Mutations in an antibody Fv designed against bacterial L-rhamnose 1-epimerase

Target sequence, bacterial L-rhamnose 1-epimerase: MKRVGSITGIKSDKIEYYKKLHAKAWPGVLKKLKECNIRNYSIYLQKIENKHYLFSYFEYTGVDFDKDMKKMAADRITKRWWKETDPTQNPLPEAASKKQVWTNMEEVFHTN

Starting Fv sequence: VH: EVQLVQSGAEVKKPGSSVKVSCKASGGIFTHYAINWVRQAPGQGLEWMGGISVLKGTANYAQKFQGRVTITADESTSTAYMELSSLRSEDTAVYFCARLDITTTDVLDIWGQGTMVTVSS VL: QSVLTQPPSASGTPGLRVTISCSGSSSNIEDADVNWYQHLPGTAPKLLIHSDDKRASGVPDRFSGSKSGTSASLAISGLQSEDEADYYCAADFLDTDIIVFGGGTKLTVL

The two are predicted to dock like this:
Amino acid sequence: MKRVGSITGIKSDKIEYYKKLHAKAWPGVLKKLKECNIRNYSIYLQKIENKHYLFSYFEYTGVDFDKDMKKMAADRITKRWWKETDPTQNPLPEAASKKQVWTNMEEVFHTN
Amino acid sequence: EVQLVQSGAEVKKPGSSVKVSCKASGGIFTHYAINWVRQAPGQGLEWMGGISVLKGTANYAQKFQGRVTITADESTSTAYMELSSLRSEDTAVYFCARLDITTTDVLDIWGQGTMVTVSS
Amino acid sequence: QSVLTQPPSASGTPGLRVTISCSGSSSNIEDADVNWYQHLPGTAPKLLIHSDDKRASGVPDRFSGSKSGTSASLAISGLQSEDEADYYCAADFLDTDIIVFGGGTKLTVL
Repeated sequence: MKRVGSITGIKSDKIEYYKKLHAKAWPGVLKKLKECNIRNYSIYLQKIENKHYLFSYFEYTGVDFDKDMKKMAADRITKRWWKETDPTQNPLPEAASKKQVWTNMEEVFHTN
Repeated sequence: EVQLVQSGAEVKKPGSSVKVSCKASGGIFTHYAINWVRQAPGQGLEWMGGISVLKGTANYAQKFQGRVTITADESTSTAYMELSSLRSEDTAVYFCARLDITTTDVLDIWGQGTMVTVSS
Repeated sequence: QSVLTQPPSASGTPGLRVTISCSGSSSNIEDADVNWYQHLPGTAPKLLIHSDDKRASGVPDRFSGSKSGTSASLAISGLQSEDEADYYCAADFLDTDIIVFGGGTKLTVL
């Protein structure tokens, strides 16, 4: 099992739209997450100083993470979903330089 | 079950306009892109354009740009296609079709078609 | 605007297999999802195949689709008289929301 914690920024005027999208997440998106062995996916919102950030966590239970992520990235419904969510987000400098949205965080503690 | 029901047949004069309606039922209308496809006698299927109900934005095939307007009314779950400056070659059966962007994202449900005849 | 080329007609024998081609370019067939529609005159088109090779709900197993390079194919095995219809390929472009139909193939079952 692989645990993935990530952070990105979110545009303050897009927070309500982002919440609306995730309150009724698309069936095709949820199906593809499951097919790609993603479970226990949570996204948290927090204001830090004068900026807003999203923190995500998910668990990967598959055998080949890179292959499953490529399968997800090729999915038509997932691509449409990202066309709605990507414009709401503000990647951190490290992610932006790599044309990515999320910045992976180091796991410093885990218990069962 | 998702259904699309179109308005009835129309007979029009050259130079006039026609507005065809497409009422959706049985699903979540804001998940749809409603597309319009026509078939003239003896010819194949021709895509005219479509509208994303979620975004309220329409796009059109280049051939029809400037003559076609596609709109959607969420409160009535109805899409409309208006074609202006009608010519005899616009005589065709006009279909609406929907795709659901949240599931398969393909034109899988079609209306029954609306015959539009343009004659002097 | 992209062009998808289909043979204007095809024929097959009941119980046998027929294949209908759809030819394009790297800018339409490779970059788009290819869908297939059956159209009987006087009715609405019916989706047979979506996402290049996936059967739509309720479509018999004897219908199959494939895509390779700049070409796509619809195959109908165990051909039946009710399969006599017009068949259209369509390229569906995610980035632009444009759809392009092929010219159609009239299938006759002899």

The site comprises helical target residues Y17, P27, G28, R76, I77, K79, R80, K83 and E84, together with W26 in a loop. In the starting design, heavy-chain D105 and light-chain D33, D92 and D97 form salt bridges with one or both of the two arginines, and light-chain L94 lies against target R76, K79 and R80. Heavy-chain I101, T102 and T103 cover the stretch from target W26 to G28, while heavy-chain K55 pairs with target E84.

All structures and binding effects described here, however plausible, are computed and have not been measured. Numbering is sequential along each chain and follows no antibody scheme. Each variant is made from, and compared with, the parent sequence, meaning the best design up to that point.

Heavy-chain L99→R, in CDR-H3, ranks better than the starting design. The leucine has no stable target contact, whereas the arginine lies near target R76 and R80, where like charges would ordinarily repel. Light-chain D95 gains a backbone hydrogen bond to target K83, so the benefit may be indirect, but the arginine's own contacts do not explain it. The mutation is carried forward.

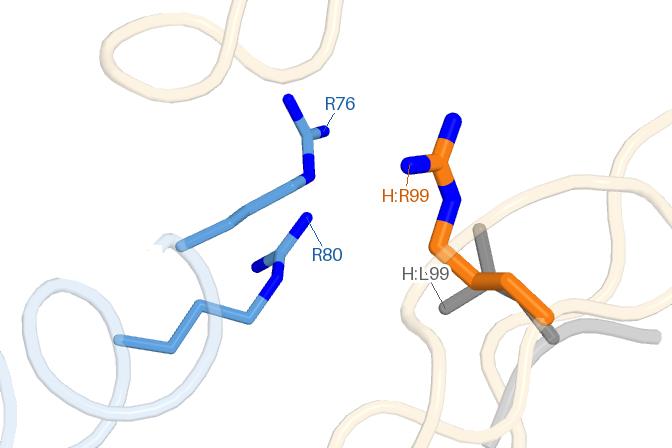
Heavy-chain L99→R beside target R76 and R80, with the old side chain in gray, the new one in orange and target residues in blue. Dashes in these pictures mark polar contacts in a single prediction; only those that persist from model to model count as bonds in the text.

Heavy-chain I101→L and T104→E, made together in CDR-H3, are predicted to be severely damaging. In the parent sequence, the isoleucine rests against target W26 and R80, and the threonine only grazes target I77. The variant cannot be placed reliably on the target. Altered branching at position 101 or a new charge beside a hydrophobic residue could be responsible, but the two effects cannot be separated.

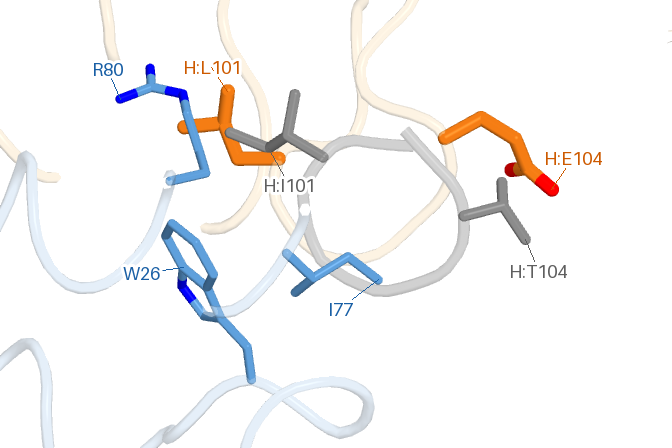
Heavy-chain I101→L and T104→E with target W26, I77 and R80.

With heavy-chain S52→N, in CDR-H2, computed binding goes down. Neither serine nor asparagine touches the target consistently, so the contacts leave this loss unexplained, and serine stays.

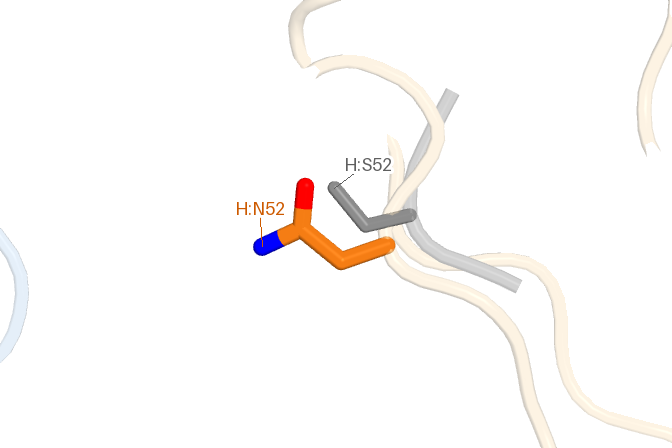
Heavy-chain S52→N, with no target residue near enough to draw.

Light-chain D97→G, in CDR-L3, ranks far worse. The aspartate forms a salt bridge with target R80, and the glycine variant has no dependable binding geometry. Glycine both removes the charge and frees the backbone, and either change could unsettle the loop's hold on the arginine.

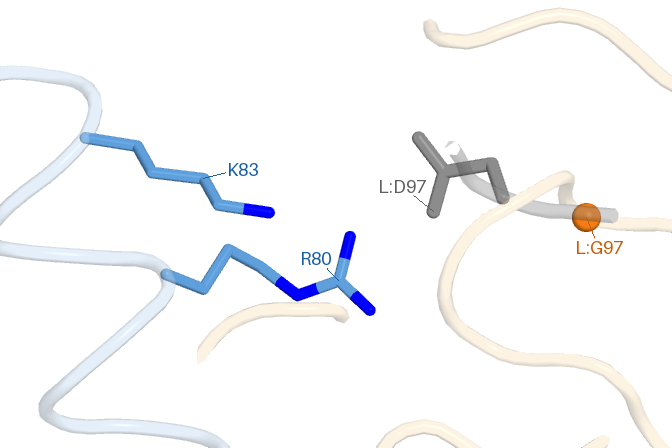
Light-chain D97→G with target R80 and K83.

Light-chain F93→Y, also in CDR-L3, is predicted to be tolerated, ranking about level with the parent sequence. Neither ring makes a lasting target contact, which suggests that the added hydroxyl finds no partner there. The mutation is not retained.

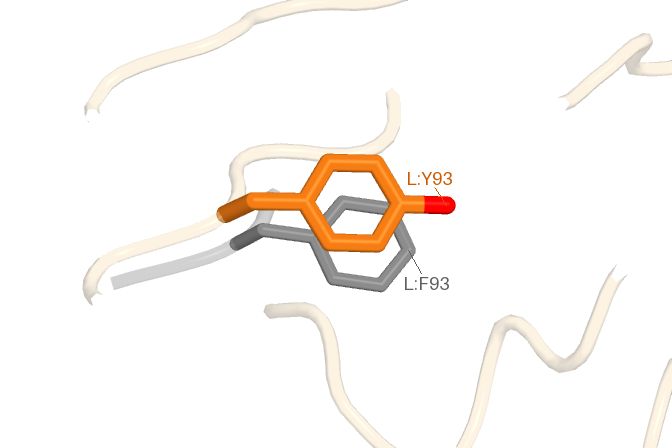
Light-chain F93→Y, with no target residue within drawing range.

Light-chain T96→S leaves computed binding essentially unchanged. This CDR-L3 position does not engage the target steadily with either residue, so losing a methyl group appears to matter little. The parent sequence keeps threonine.

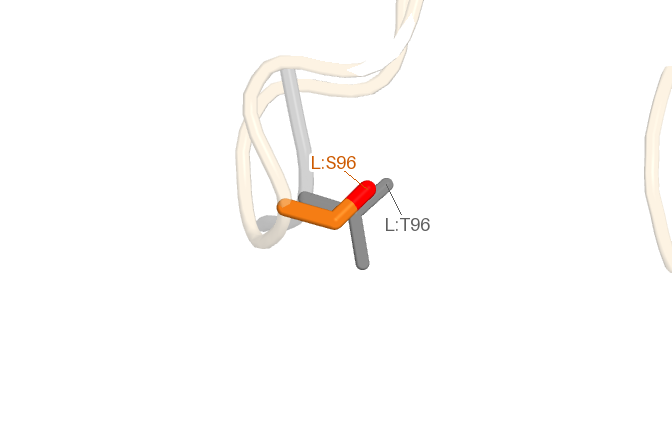
Light-chain T96→S, with the target too distant to be drawn.

The light-chain D95→E variant is predicted to bind more tightly and becomes the parent sequence. The CDR-L3 aspartate makes a backbone hydrogen bond to target K83, while the glutamate only brushes that lysine. A longer acidic side chain might sit more comfortably near this basic surface, although the contacts themselves do not account for the gain.

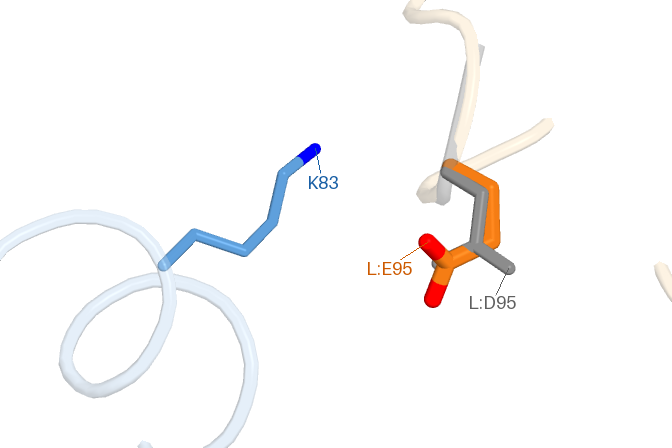
Light-chain D95→E next to target K83.

Heavy-chain I101→T is inferior by the score. Isoleucine packs against both target W26 and R80, but threonine keeps only the arginine contact. The smaller, more polar side chain probably gives up useful hydrophobic coverage of the tryptophan ring.

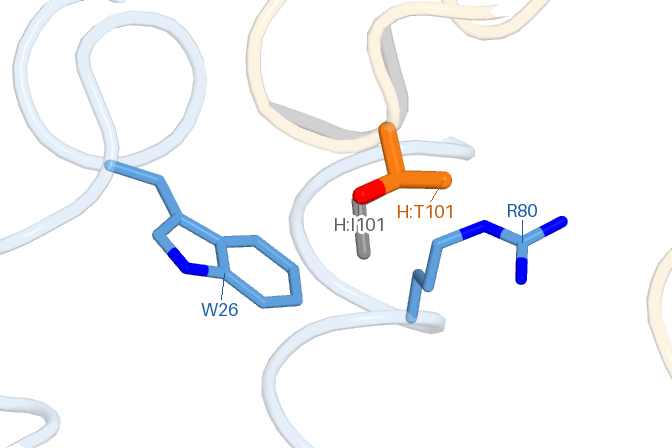
Heavy-chain I101→T with target W26 and R80.

For heavy-chain T102→F, computed binding goes down sharply. Like threonine, phenylalanine lies against target W26 and makes a hydrogen bond between its backbone and that of target G28. The differences arise elsewhere: heavy-chain I101 loses its packing against target W26, and heavy-chain K55 its packing against target E84, although light-chain D92 gains a backbone hydrogen bond to target R76. The bulky ring seems to be accommodated at the expense of other contacts.

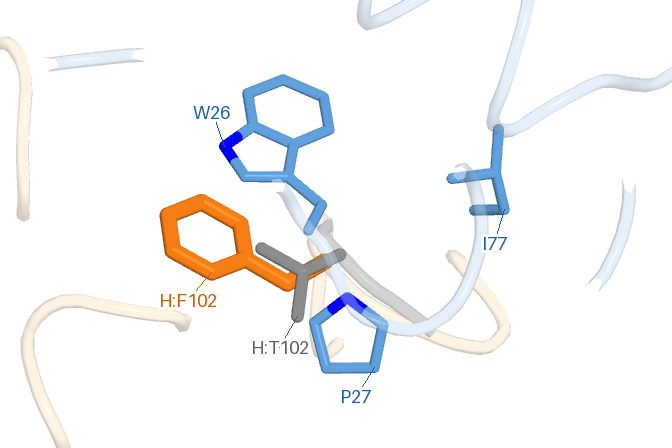
Heavy-chain T102→F with target W26, P27 and I77.

The combination of light-chain D92→W and L94→W ranks far worse. In the parent sequence, the aspartate forms a salt bridge with target R76, and the leucine lies across target R76, K79 and R80 with a backbone hydrogen bond to target K83. No trustworthy complex is obtained for the variant. Lost charge and crowding of CDR-L3 by large rings are both plausible causes, and this variant cannot apportion the loss between the mutations.

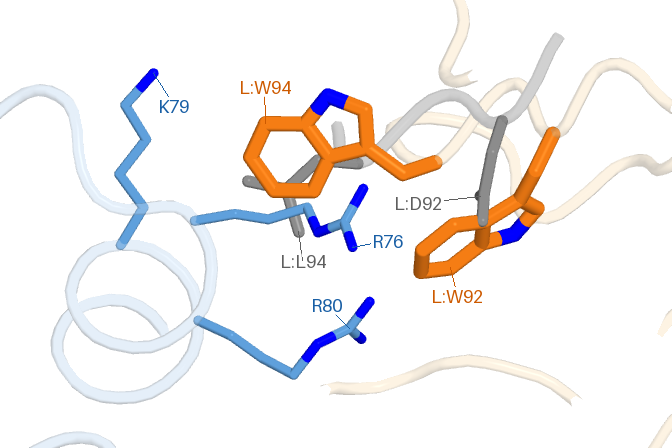
Light-chain D92→W and L94→W with target R76, K79 and R80.

Heavy-chain I28→T, in CDR-H1, is about equivalent by the score. Neither residue has a persistent target contact, consistent with a position where polarity matters little to the interface. The parent sequence is unchanged.

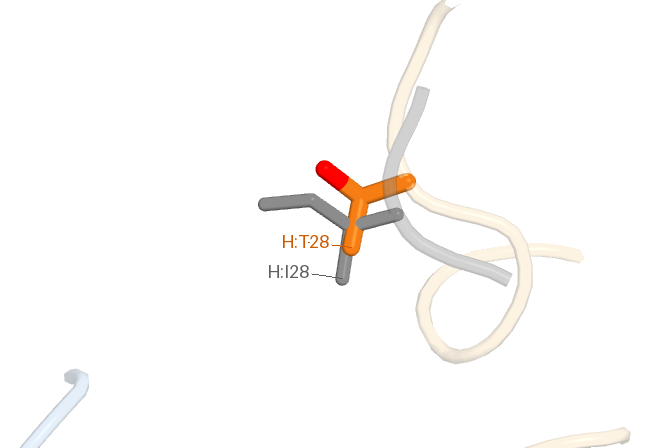
Heavy-chain I28→T, with no target residue close enough to show.

The heavy-chain D105→Q variant is predicted to bind much more weakly. This CDR-H3 aspartate forms salt bridges with target R76 and R80, packs against both and against target I77, and makes a backbone hydrogen bond to target R76. With glutamine, the placement of the Fv becomes uncertain. The longer, neutral amide can still form hydrogen bonds, but apparently cannot replace a compact negative charge shared by two arginines.

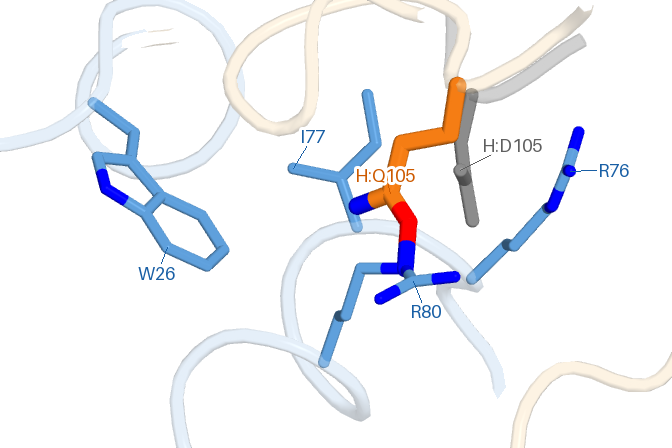
Heavy-chain D105→Q with target W26, R76, I77 and R80.

Light-chain D92→E ranks worse. The aspartate's salt bridge with target R76 gives way to a marginal contact, even though the charge is conserved. New packing of heavy-chain L54 against target E84, and of light-chain D33 against target R76, does not make up the difference. The extra methylene probably carries the carboxylate out of position.

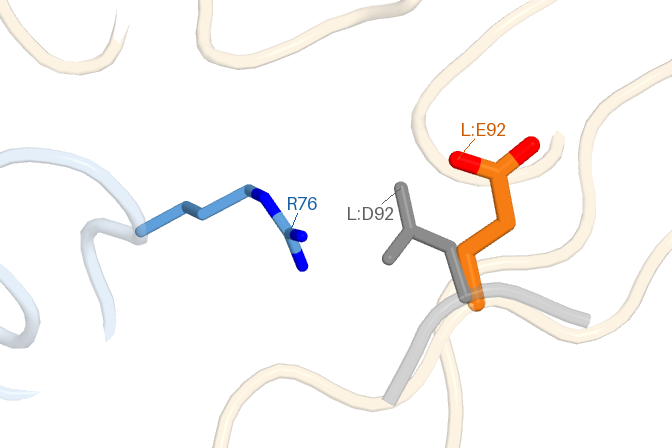
Light-chain D92→E beside target R76.

At the same position, light-chain D92→G is predicted to be highly damaging. Glycine makes a backbone hydrogen bond to target R76 in place of the salt bridge, and heavy-chain D105 loses its own backbone hydrogen bond to that arginine. Taken with the milder loss for glutamate, this suggests that both charge and side-chain length matter here.

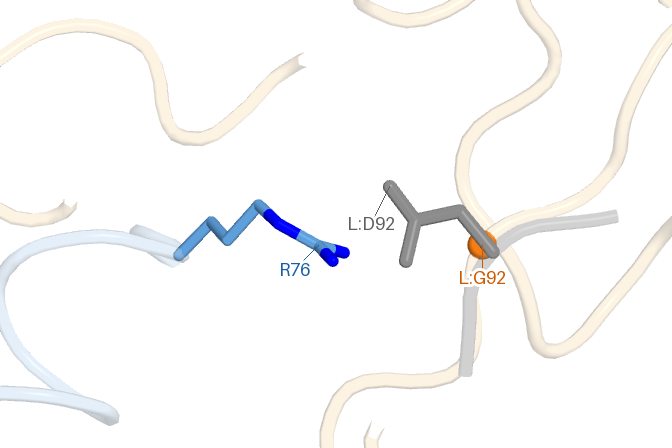
Light-chain D92→G beside target R76.

With heavy-chain V53→L and I101→F together, computed binding goes up, and both mutations enter the parent sequence. Position 53, in CDR-H2, has no stable target contact before or after, and phenylalanine preserves the isoleucine's packing against target W26 and R80. Heavy-chain L54 additionally comes to rest against target W26 and E84. An aromatic ring may suit the flat tryptophan and guanidinium groups, and the new leucine may reposition its neighbour, but neither mutation is tested alone.

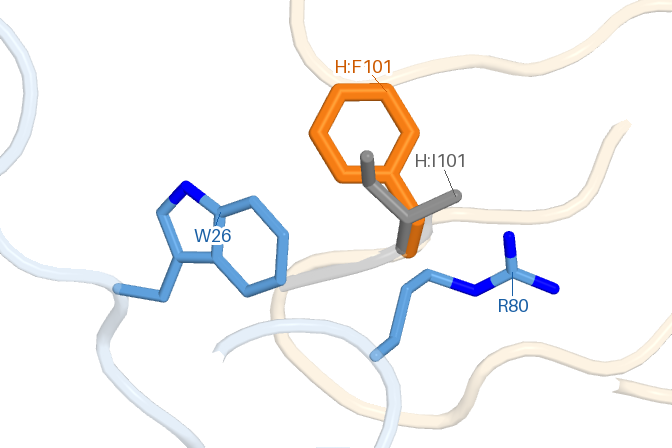
Heavy-chain I101→F with target W26 and R80.

Heavy-chain D105→W is greatly inferior by the score. The aspartate again supplies salt bridges to target R76 and R80, along with its packing and backbone hydrogen bond, whereas the variant has no reliable arrangement on the target. As with glutamine, removal of the charge is the likely cause, perhaps compounded here by bulk.

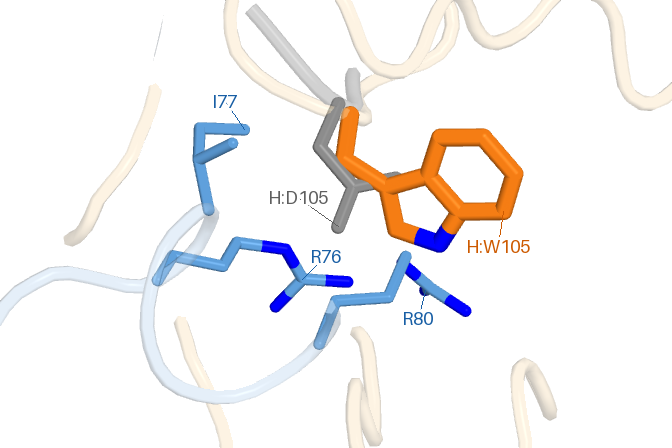
Heavy-chain D105→W, laid onto the pose of the parent sequence, with target R76, I77 and R80.

Light-chain D97→S is predicted to weaken binding substantially. It removes the carboxylate that pairs with target R80, and the complex can no longer be modelled with confidence. Because serine fares poorly without adding glycine's flexibility, the missing salt bridge is the simplest explanation for both variants at this position.

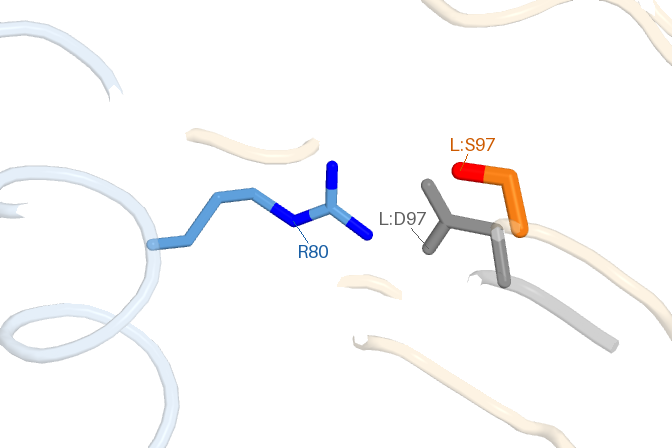
Light-chain D97→S beside target R80.

The best design overall carries heavy-chain V53→L, L99→R and I101→F with light-chain D95→E. It ranks far better than the starting design, and its interface is predicted with confidence.

Final Fv sequence: VH: EVQLVQSGAEVKKPGSSVKVSCKASGGIFTHYAINWVRQAPGQGLEWMGGISLLKGTANYAQKFQGRVTITADESTSTAYMELSSLRSEDTAVYFCARRDFTTTDVLDIWGQGTMVTVSS VL: QSVLTQPPSASGTPGLRVTISCSGSSSNIEDADVNWYQHLPGTAPKLLIHSDDKRASGVPDRFSGSKSGTSASLAISGLQSEDEADYYCAADFLETDIIVFGGGTKLTVL

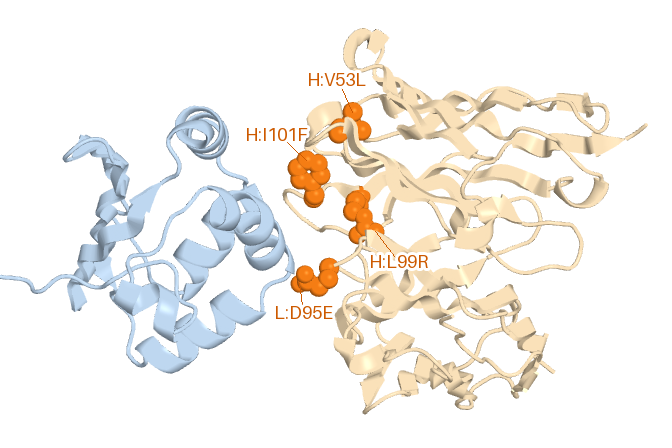
The whole final complex, with the target in pale blue, the Fv in pale orange and side chains that differ from the start as orange spheres.

The predictions chiefly favor a binder that surrounds target R76 and R80 with well-placed carboxylates. Heavy-chain D105 engages both arginines, light-chain D92 pairs with target R76, and light-chain D97 pairs with target R80. Every tested replacement of these aspartates ranks worse, including glutamate at light-chain 92. Salt bridges from light-chain D33 to target R76 and from heavy-chain K55 to target E84 complete the charged network, although neither position is varied.

Around target W26, the predictions favor a sizeable hydrophobic residue at heavy-chain 101, best represented by phenylalanine in combination with heavy-chain L53. At heavy-chain 102 they prefer the small threonine to phenylalanine. Heavy-chain L54 and T103 and light-chain L94 provide further packing in the final model. Heavy-chain R99 and light-chain E95 are also favored, for less evident reasons, with the glutamate making a backbone hydrogen bond to target K83 in the final complex.

The changes to avoid, by these predictions, are neutralizing any of the three central aspartates, lengthening light-chain 92, making heavy-chain 101 small and polar, and placing a large ring at heavy-chain 102. Modest single substitutions that stay clear of the target are mostly neutral, although heavy-chain S52→N shows that even these can lower computed binding.